Amino-acid N-acetyltransferase from Chitinimonas taiwanensis, an enzyme that transfers an acetyl group to an amino acid, was the target; the sequence used may be one domain of it. The site poses a mixed chemical problem. Helical residues Arg10, Gln13 and Gln14 offer charge and polarity, while Ala17 and Ala18 form a small, nonpolar patch. Close by lie the acidic side chains of Asp20 and Glu42, the aromatic rings of Tyr23 and Tyr67, and the nonpolar Met19 and Ala64. A binder has to pair with the charges without leaving the nonpolar surface poorly covered.

All structures and binding outcomes reported here were computed, not measured, and would need experiments to confirm them.

Target sequence: MHIEPISDLRAAQQLLAAMDLPYADLATLPDLTLVGMHSAGELVAMAGIEGHAQIGLLRSLAVAPAYRQQGLASQLIAHLEQLARQQGRHTLYLLTTSAEAFFVRHGYQAIAREAAPPALRQTSQFSTLCPASARILSKPLT

The starting binder was an 83-residue miniprotein.

Starting binder sequence: DRNTPEYARDILAWARGKGIPVRYLPSVNSVVLEPSSKEELGEVIRTVLRIARKHGLGSPEKIRVVADVDGRDIWVVFKFRPN

In silico complex, binder last:
């Protein structure tokens, strides 16, 4: 299954909506990279980077239930880390309530909210869309 | 097609007959419709719920609606429980 850029933002929003994940702010982001995987023409897995100069916020990681347990999330993350390096980003951040162990296995580590860059603390993900209980993880890309 | 559940085929047929863009997303057990107005959105919701009841499905697991203020972006996702 091939990873490719998502050009149809509405299809991405509709997949996220079907999976009860945040989708409403995607159209407002000036620096958004979205990649996805298709099966029989259907978008079945996706992830993105919300760019903030030399840092990125990994977000919108979704794998349709029928496609889980096949390593697709790991493939999307590895692909996005490579893209982030090509974009000149030196660190990726993310918020998670339930997947900390998964991301730790991929080289991410927890940080205090106060340690997150100011630009990220003001994003919709940090301020309104994720619960205050969400863990913040980071990974240096170099 | 033949692997599409009967309720989804009925929704697809109805929407296509009305000229409403519609897609079935089997991987997430969902149907997406893109009505052209808030009035048509109301008709879509009533009709999809009626078709679901006809097939014994009960209420959809979730319904997600977008209808922006300018009316430029109207769509609805109906998520059903797996069969």
């Amino acid at each position: 299954m091939h990873i490719e850029p998502i050009s149809d933002l509405r299809a991405a929003q509709q997949l996220l909506a079907a999976m009860d994940l945040p989708y409403a702010d995607l159209a407002t982001l000036p620096d958004l990279t979205l990649v996805g995987m298709h099966s029989a023409g259907e978008l079945v897995a996706m992830a993105g980077i919300e760019g903030h100069a030399q840092i990125g916020l990994l977000r919108s990681l979704a794998v349709a239930p029928a496609y889980r347990q096949q390593g697709l999330a790991s493939q999307l993350i590895a692909h996005l880390e490579q893209l982030a390096r090509q974009q000149g980003r030196h660190t990726l951040y993310l918020l998670t309530t339930s997947a900390e162990a998964f991301f730790v296995r991929h080289g991410y580590q927890a940080i205090a909210r106060e340690a997150a860059p100011p630009a990220l603390r003001q994003t919709s993900q940090f301020s309104t869309l994720c619960p205050a209980s969400a863990r913040i993880l980071s990974k240096p890309l170099t | 097609d033949r692997n599409t559940p009967e309720y989804a085929r009925d929704i697809l047929a109805w929407a296509r007959g009305k000229g409403i863009p519609v897609r079935y997303l089997p991987s997430v057990n969902s149907v997406v419709l893109e009505p052209s107005s808030k009035e048509e959105l109301g008709e879509v919701i009533r009709t999809v719920l009626r078709i679901a009841r006809k097939h014994g499905l009960g209420s959809p697991e979730k319904i997600r609606v977008v209808a922006d203020v300018d009316g430029r972006d109207i769509w609805v996702v109906f998520k059903f429980r797996p069969n």

In its modelled complex, the binder's Trp75 lay across target residues Arg10, Gln13, Gln14, Ala17 and Tyr23. Binder residues Glu34 and Asp73 formed salt bridges with Arg10, and Lys62 and Arg64 did so with Asp20. Ser27 hydrogen-bonded to Glu42, and Val28 covered Ala18, Met19 and Ala64. Each design below was compared with the current lead, meaning the best binder up to that point.

### Design 1: methionine in place of Lys62

Lys62, in a binder loop, packed against the target's Asp20 and formed a salt bridge with it. The predicted effect of the replacement on binding was positive, and this design became the current lead. Met62 gave up the salt bridge and rested on Ala17 and Ala18 instead. A likely reason is that a long, nonpolar side chain suits the small alanines, while the binder's Arg64 still paired with Asp20.

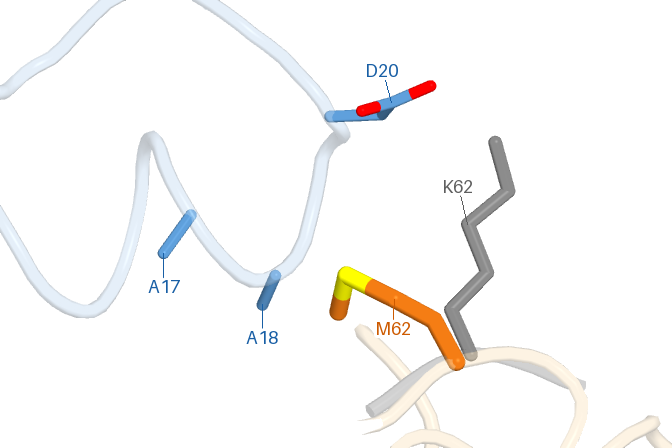
Methionine (orange) in place of Lys62 (gray) on the binder, with target residues Ala17, Ala18 and Asp20 in blue. Throughout, dashed lines are the polar contacts of just the one model drawn; the text goes by what most predictions agree on, which may be fewer bonds.

### Design 2: phenylalanine in place of Asp68

Asp68, on the third binder strand, made no steady contact with the target. There was reason to expect the replacement to make binding weaker, according to the model, so the current lead stayed as it was. Phe68 made no steady contact either. The contacts do not explain the loss.

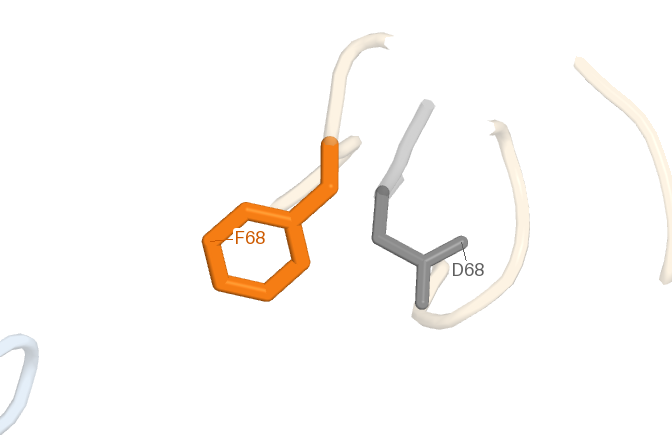
Phenylalanine in place of Asp68 on the binder, with no target residue close enough to be drawn.

### Design 3: isoleucine in place of Val77

Val77, on the fourth binder strand, packed against the target's Ala18. With isoleucine there, the interaction was predicted to be preserved much as in the current lead, which was kept. Ile77 still covered Ala18. Elsewhere, Val28 lost its contact with Met19, Glu34 its hydrogen bond to Gln14, and Arg64 its packing on Ala17. The near-neutral result probably reflects how alike the two side chains are, both nonpolar and branched.

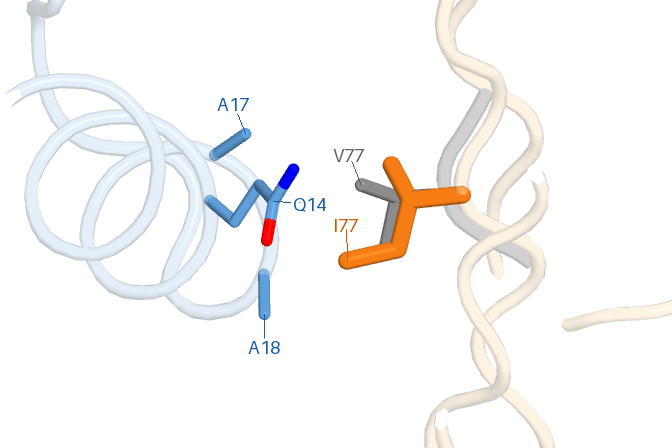
Isoleucine in place of Val77 on the binder, near target residues Gln14, Ala17 and Ala18.

### Design 4: tyrosine in place of Trp75

Trp75, also on the fourth strand, had the broadest reach of any binder residue, packing on Arg10, Gln13, Gln14, Ala17 and Tyr23. The predicted effect of the replacement was strongly negative, and the current lead was retained. The model could not place Tyr75 reliably, so its contacts are unknown. Tyrosine is aromatic but smaller than tryptophan, and it may not have filled the same space.

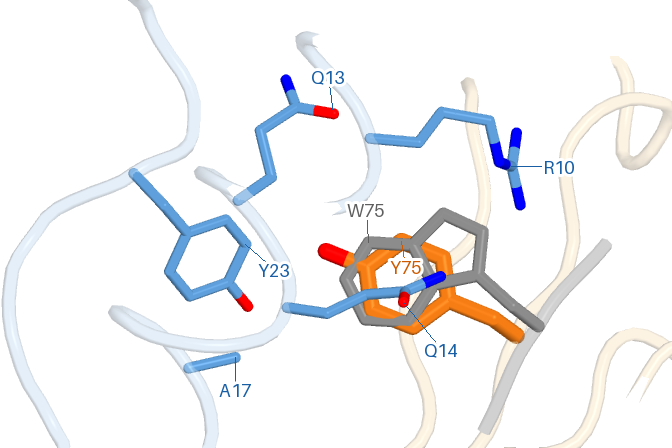
Tyrosine in place of Trp75 on the binder, with target residues Arg10, Gln13, Gln14, Ala17 and Tyr23.

### Design 5: threonine in place of Ser30

Ser30, on the second binder strand, made only passing contact with the target's Ala18. There was reason to expect weaker binding from the replacement, on the model's estimate, and the current lead was not changed. Thr30 packed more firmly on Ala18, and Arg23 gained a salt bridge with Asp8. Against that, Leu25 lost its contact with Glu42, Arg64 its packing on Ala17, and Val77 its packing on Ala18. The extra methyl group may have disturbed these neighbors, costing more than it added.

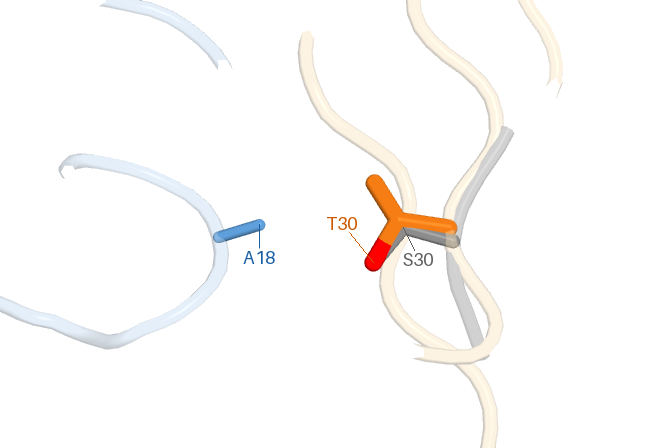
Threonine in place of Ser30 on the binder, beside target residue Ala18.

### Design 6: tryptophan in place of Leu25 and tyrosine in place of Trp75

Leu25, on the first binder strand, packed on the target's Glu42, while Trp75 spanned Arg10, Gln13, Gln14, Ala17 and Tyr23. Once both replacements were made, the interaction was predicted to be severely undermined, and the current lead stood. Neither new side chain could be placed with confidence. The tyrosine replacement had already been predicted to be very costly by itself, so this pair says little about tryptophan at position 25.

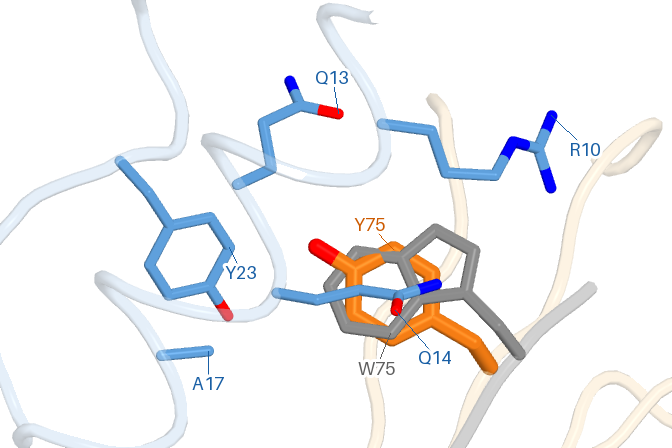
Tyrosine in place of Trp75 on the binder, from the design that also carried tryptophan at position 25, with target residues Arg10, Gln13, Gln14, Ala17 and Tyr23.

### Design 7: arginine in place of Lys79

The side chain of Lys79, on the fourth strand, hydrogen-bonded to the target's backbone at Ala18. The predicted effect of the replacement was negative, and the current lead was kept. Arg79 made the same hydrogen bond and kept the positive charge, so the contacts do not account for the loss.

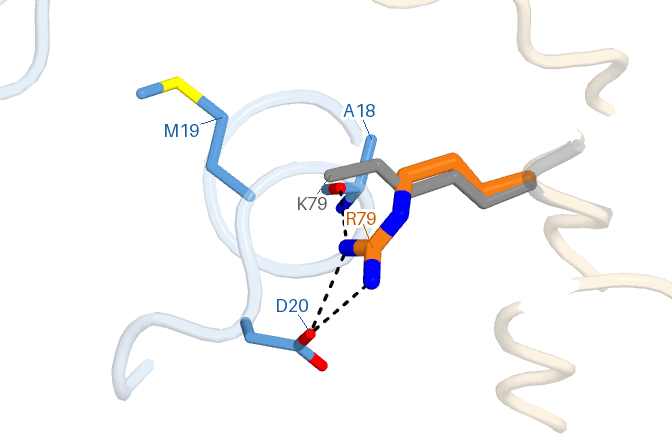
Arginine in place of Lys79 on the binder, near target residues Ala18, Met19 and Asp20.

### Design 8: valine in place of Met62 and serine in place of Arg64

Met62 packed on Ala17 and Ala18. Arg64, on the third strand, packed on Ala17 and Tyr23 and formed a salt bridge with Asp20. There was reason to expect much weaker binding from this pair, as computed, and the current lead remained in place. Neither Val62 nor Ser64 made steady contact with the target, and the contacts of Val28 with Met19 and of Val66 with Tyr23 were also lost. Both new side chains are shorter, and serine cannot supply arginine's charge; the separate costs cannot be divided.

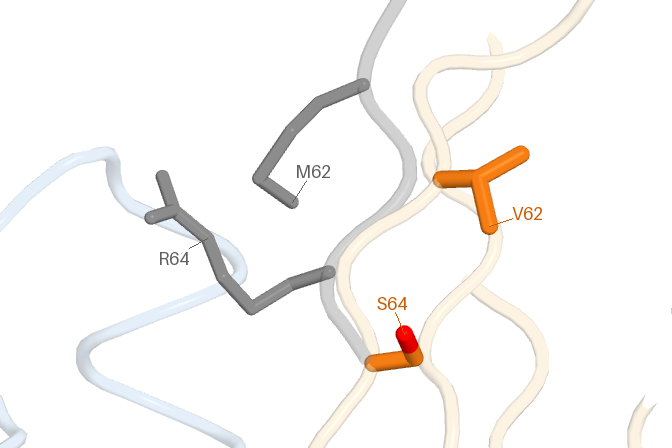
Valine in place of Met62 and serine in place of Arg64 on the binder, with no target residue close enough to be drawn.

### Design 9: aspartate in place of Glu34

Glu34, in a binder loop, packed on the target's Arg10, formed a salt bridge with it and hydrogen-bonded to Gln14. Once aspartate took its place, the interaction was predicted to be undermined, and the current lead went forward unchanged. Asp34 kept the salt bridge but lost the packing and the hydrogen bond. Aspartate carries the same charge on a shorter side chain, which probably reduced its reach.

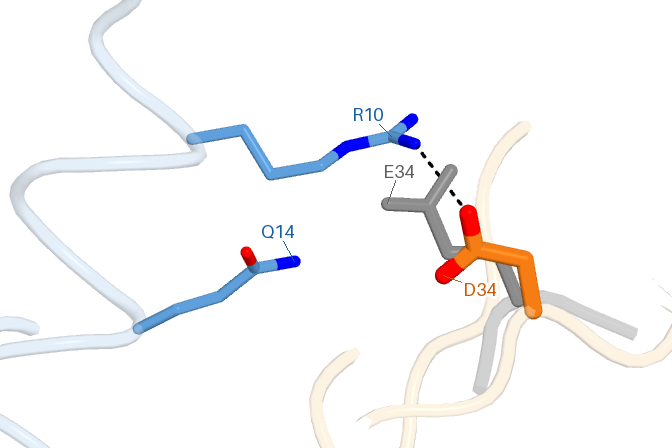
Aspartate in place of Glu34 on the binder, facing target residues Arg10 and Gln14.

### Design 10: phenylalanine in place of Leu25 and aspartate in place of Glu34

Leu25 packed on Glu42, and Glu34 held Arg10 and Gln14 as described above. The predicted effect of the two replacements together was strongly negative, so the current lead was not replaced. Phe25 turned to Gln14 and Leu15, while Asp34 kept both its salt bridge and its hydrogen bond. Arg23 gained contacts with Asp8 and Ala11, and Val28 moved from Ala18 to Leu15; Arg64 lost its packing on Ala17. The larger aromatic ring may have shifted this edge of the interface, but phenylalanine was not tested alone.

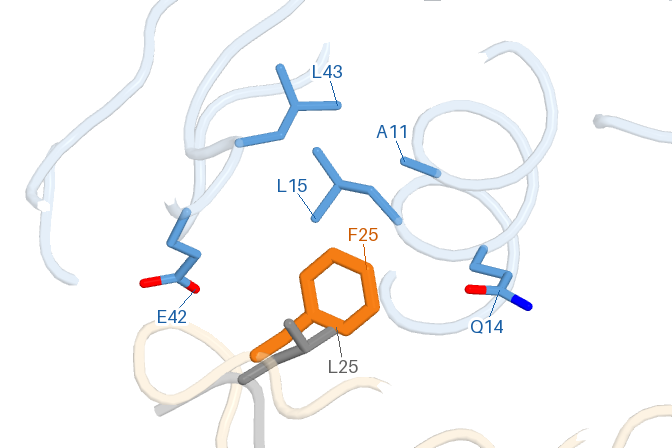
Phenylalanine in place of Leu25 on the binder, from the design that also carried aspartate at position 34, with target residues Ala11, Gln14, Leu15, Glu42 and Leu43.

### Design 11: proline in place of Leu25

Leu25 again supplied packing on the target's Glu42. There was reason to expect proline to make binding much weaker, in the model's estimate, and the current lead was retained. No reliable position was found for Pro25. Proline restricts the backbone and lacks its usual hydrogen-bonding NH group, a poor fit for a strand, which may explain the loss.

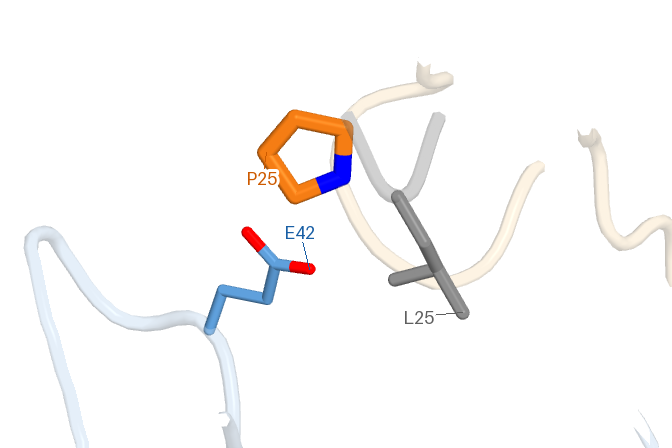
Proline in place of Leu25 on the binder, beside target residue Glu42.

### Design 12: leucine in place of Ser27

Ser27, in a binder loop, hydrogen-bonded to the target's Glu42 through both its backbone and its side chain, and packed on Tyr67. Once leucine was introduced, the interaction was predicted to be severely undermined, and the current lead held its place. Leu27 found many nonpolar neighbors, namely Leu15, Val44, Ala62, Val63 and Ala64, but both hydrogen bonds to Glu42 disappeared. Leu25 also lost Glu42, and Arg64 exchanged packing on Ala17 for a hydrogen bond to its backbone. The greater nonpolar contact apparently did not repay the lost polar pairing.

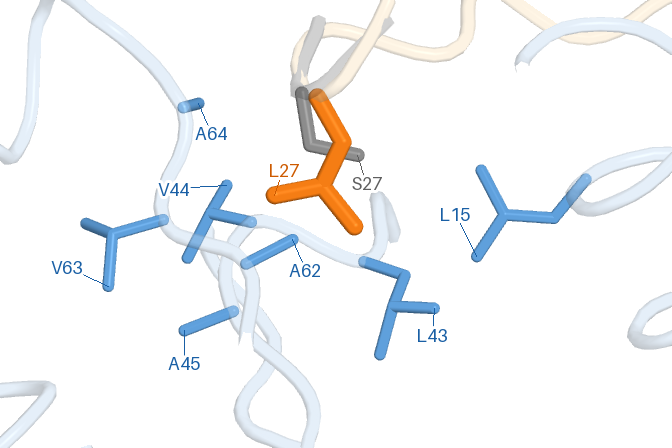
Leucine in place of Ser27 on the binder, among target residues Leu15, Leu43, Val44, Ala45, Ala62, Val63 and Ala64.

### Design 13: glutamate in place of Arg23 and histidine in place of Arg64

Arg23, on the first strand, hydrogen-bonded to the target's Gln14. Arg64 packed on Ala17 and Tyr23 and paired with Asp20. The predicted effect of the two replacements was strongly negative, and the current lead was carried on. Neither new side chain could be placed reliably. The pair removed two long, positively charged side chains, one of them facing Asp20, but the share due to each is unknown.

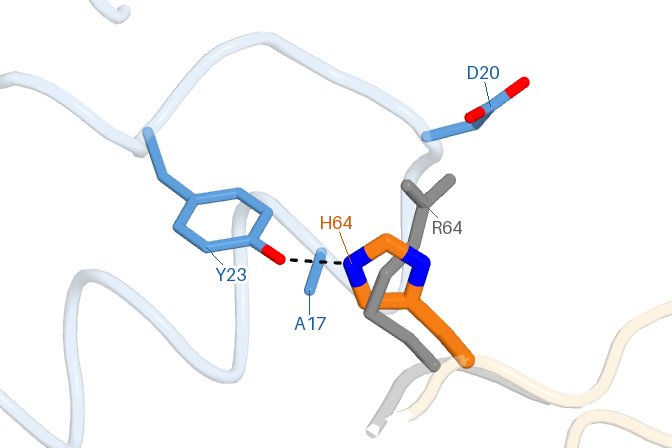
Histidine in place of Arg64 on the binder, from the design that also carried glutamate at position 23, with target residues Ala17, Asp20 and Tyr23.

### Design 14: aspartate in place of Gly58 and tyrosine in place of Arg81

Gly58 and Arg81, both in binder loops, made no steady contact with the target. There was reason to expect stronger binding from the pair, as modelled, and this design became the current lead. Asp58 and Tyr81 made no steady contact either. Asn83 gained packing on Pro65, while Arg64 lost its packing on Tyr23. These small changes do not clearly explain the gain, and neither replacement was tested separately.

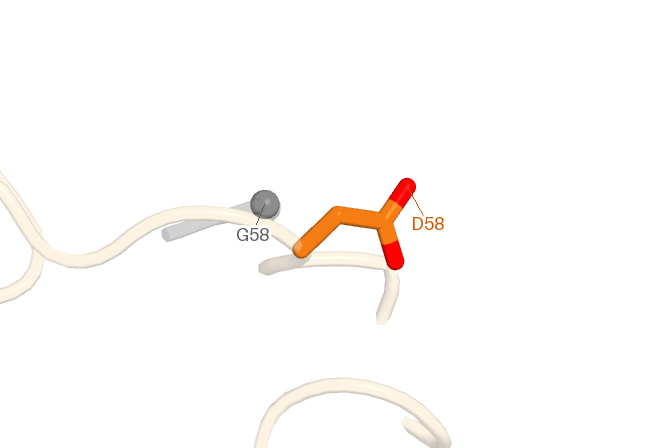
Aspartate in place of Gly58 on the binder, from the design that also carried tyrosine at position 81, with no target residue close enough to be drawn.

### Design 15: isoleucine in place of Met62

In the new lead, Met62 packed on the target's Ala18. Once isoleucine took its place, the interaction was predicted to be severely undermined, and the current lead was kept. Ile62 had no steady contact with the target. The neighboring Ile63 gained packing on Ala17, but Asn83 lost Pro65. Isoleucine is also nonpolar, yet it is shorter and branched, and probably could not reach the alanines as methionine did.

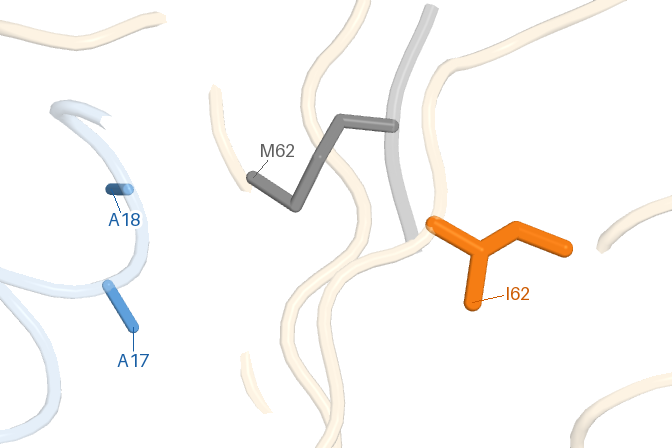
Isoleucine in place of Met62 on the binder, near target residues Ala17 and Ala18.

### Design 16: glutamate in place of Asp73

Asp73, on the fourth strand, formed a salt bridge with the target's Arg10. The predicted effect of the replacement was neutral, and the current lead was retained. Glu73 only brushed Arg10 and Gln13, without a steady salt bridge. The binder's Glu34 also pairs with Arg10, which may have cushioned the change.

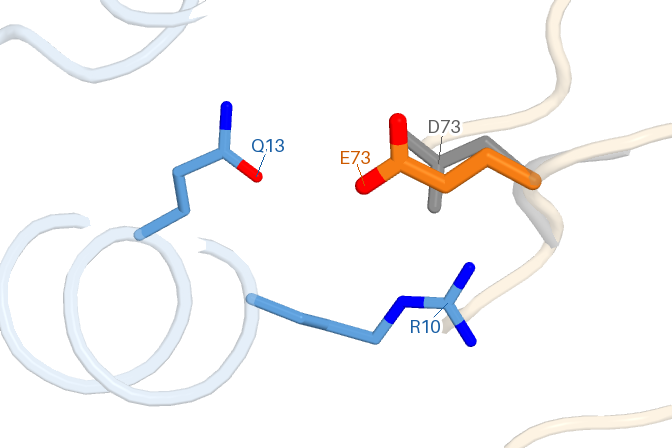
Glutamate in place of Asp73 on the binder, near target residues Arg10 and Gln13.

### Design 17: lysine in place of Arg72

Arg72, in a binder loop, made only marginal contact with the target's Arg10. There was reason to expect binding neither stronger nor weaker, by the model's estimate, and the current lead was left unchanged. Lys72 touched Arg10 just as lightly. With the charge conserved and so little contact at stake, a small effect is unsurprising.

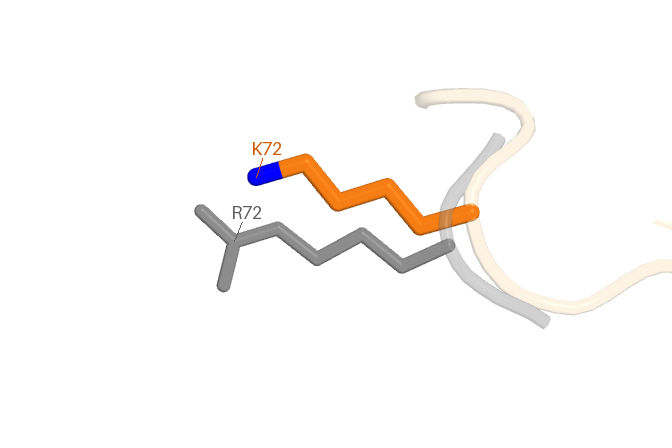
Lysine in place of Arg72 on the binder, with no target residue close enough to be drawn.

### Design 18: phenylalanine in place of Asp68, in the Asp58 and Tyr81 background

Asp68 still made no steady contact with the target. Once phenylalanine was introduced into this lead, the interaction was predicted to be strengthened, and the design became the current lead. Phe68 lightly touched Tyr23. The side chain of Arg64 gained hydrogen bonds to the backbone of Ala17 and Ala18, along with packing on Asp20, but lost its packing on Ala17. Pro26 lost Glu42, and Met62 lost Ala18. The same replacement had been predicted to weaken binding before Asp58 and Tyr81 were present, so its effect seems to depend on its surroundings; the contacts do not show how.

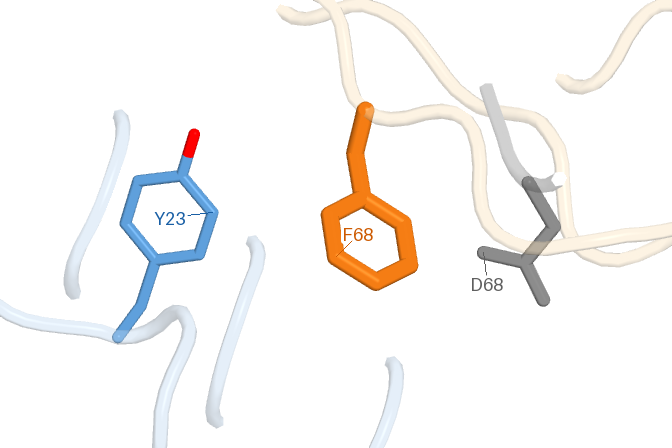
Phenylalanine in place of Asp68 on the binder, beside target residue Tyr23.

### The best design

The last design was the best overall, with predicted binding far stronger than that of the starting binder. It combined methionine at position 62, aspartate at 58, tyrosine at 81 and phenylalanine at 68.

Best binder sequence: DRNTPEYARDILAWARGKGIPVRYLPSVNSVVLEPSSKEELGEVIRTVLRIARKHGLDSPEMIRVVAFVDGRDIWVVFKFYPN

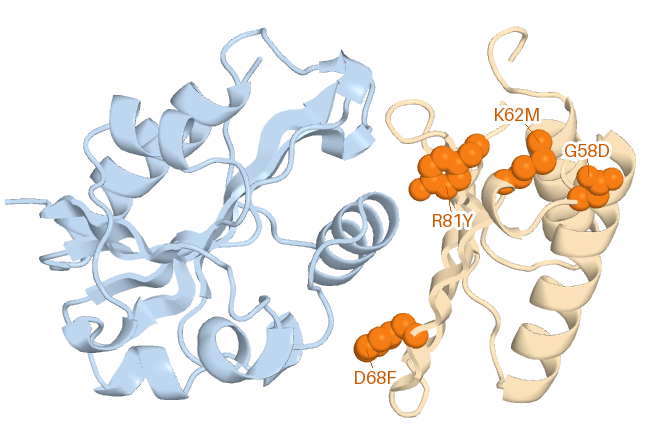
The whole complex, with the target in pale blue, the binder in pale orange, and the side chains that differ from the starting binder shown as orange spheres.

### What this target wants from a binder

The predictions favor a broad aromatic anchor at binder position 75, where tryptophan spans Arg10 through Tyr23 and tyrosine was a poor substitute. Around it, acidic side chains should face Arg10. Position 34 favors glutamate over the shorter aspartate, whereas position 73 tolerated either.

Over Ala17 and Ala18, position 62 favors methionine. Lysine was weaker, isoleucine much weaker, and valine failed in a pair that also removed Arg64. In the best design, however, Met62 no longer made steady contact, so touching the alanines cannot be its whole value. Position 77 accepts valine or isoleucine against Ala18.

Facing Asp20, a long, positive side chain at position 64 is the favored choice. Both designs that lost Arg64 fared far worse, though each carried a second replacement. The same caution applies to Arg23, whose only replacement came in one of those pairs.

Near Glu42, the predictions favor a small, polar serine at position 27 over a bulky leucine. Leucine remains the safest choice at position 25: proline was strongly disfavored, while tryptophan and phenylalanine were tried only in combinations. Small or conservative changes are not automatically safe, since threonine at position 30 and arginine at position 79 were both predicted to weaken binding.

Finally, residues outside the main contacts can matter. Aspartate at 58 and tyrosine at 81 helped as a pair, and phenylalanine at 68 was favorable only once they were present. Such positions merit retesting when the background changes.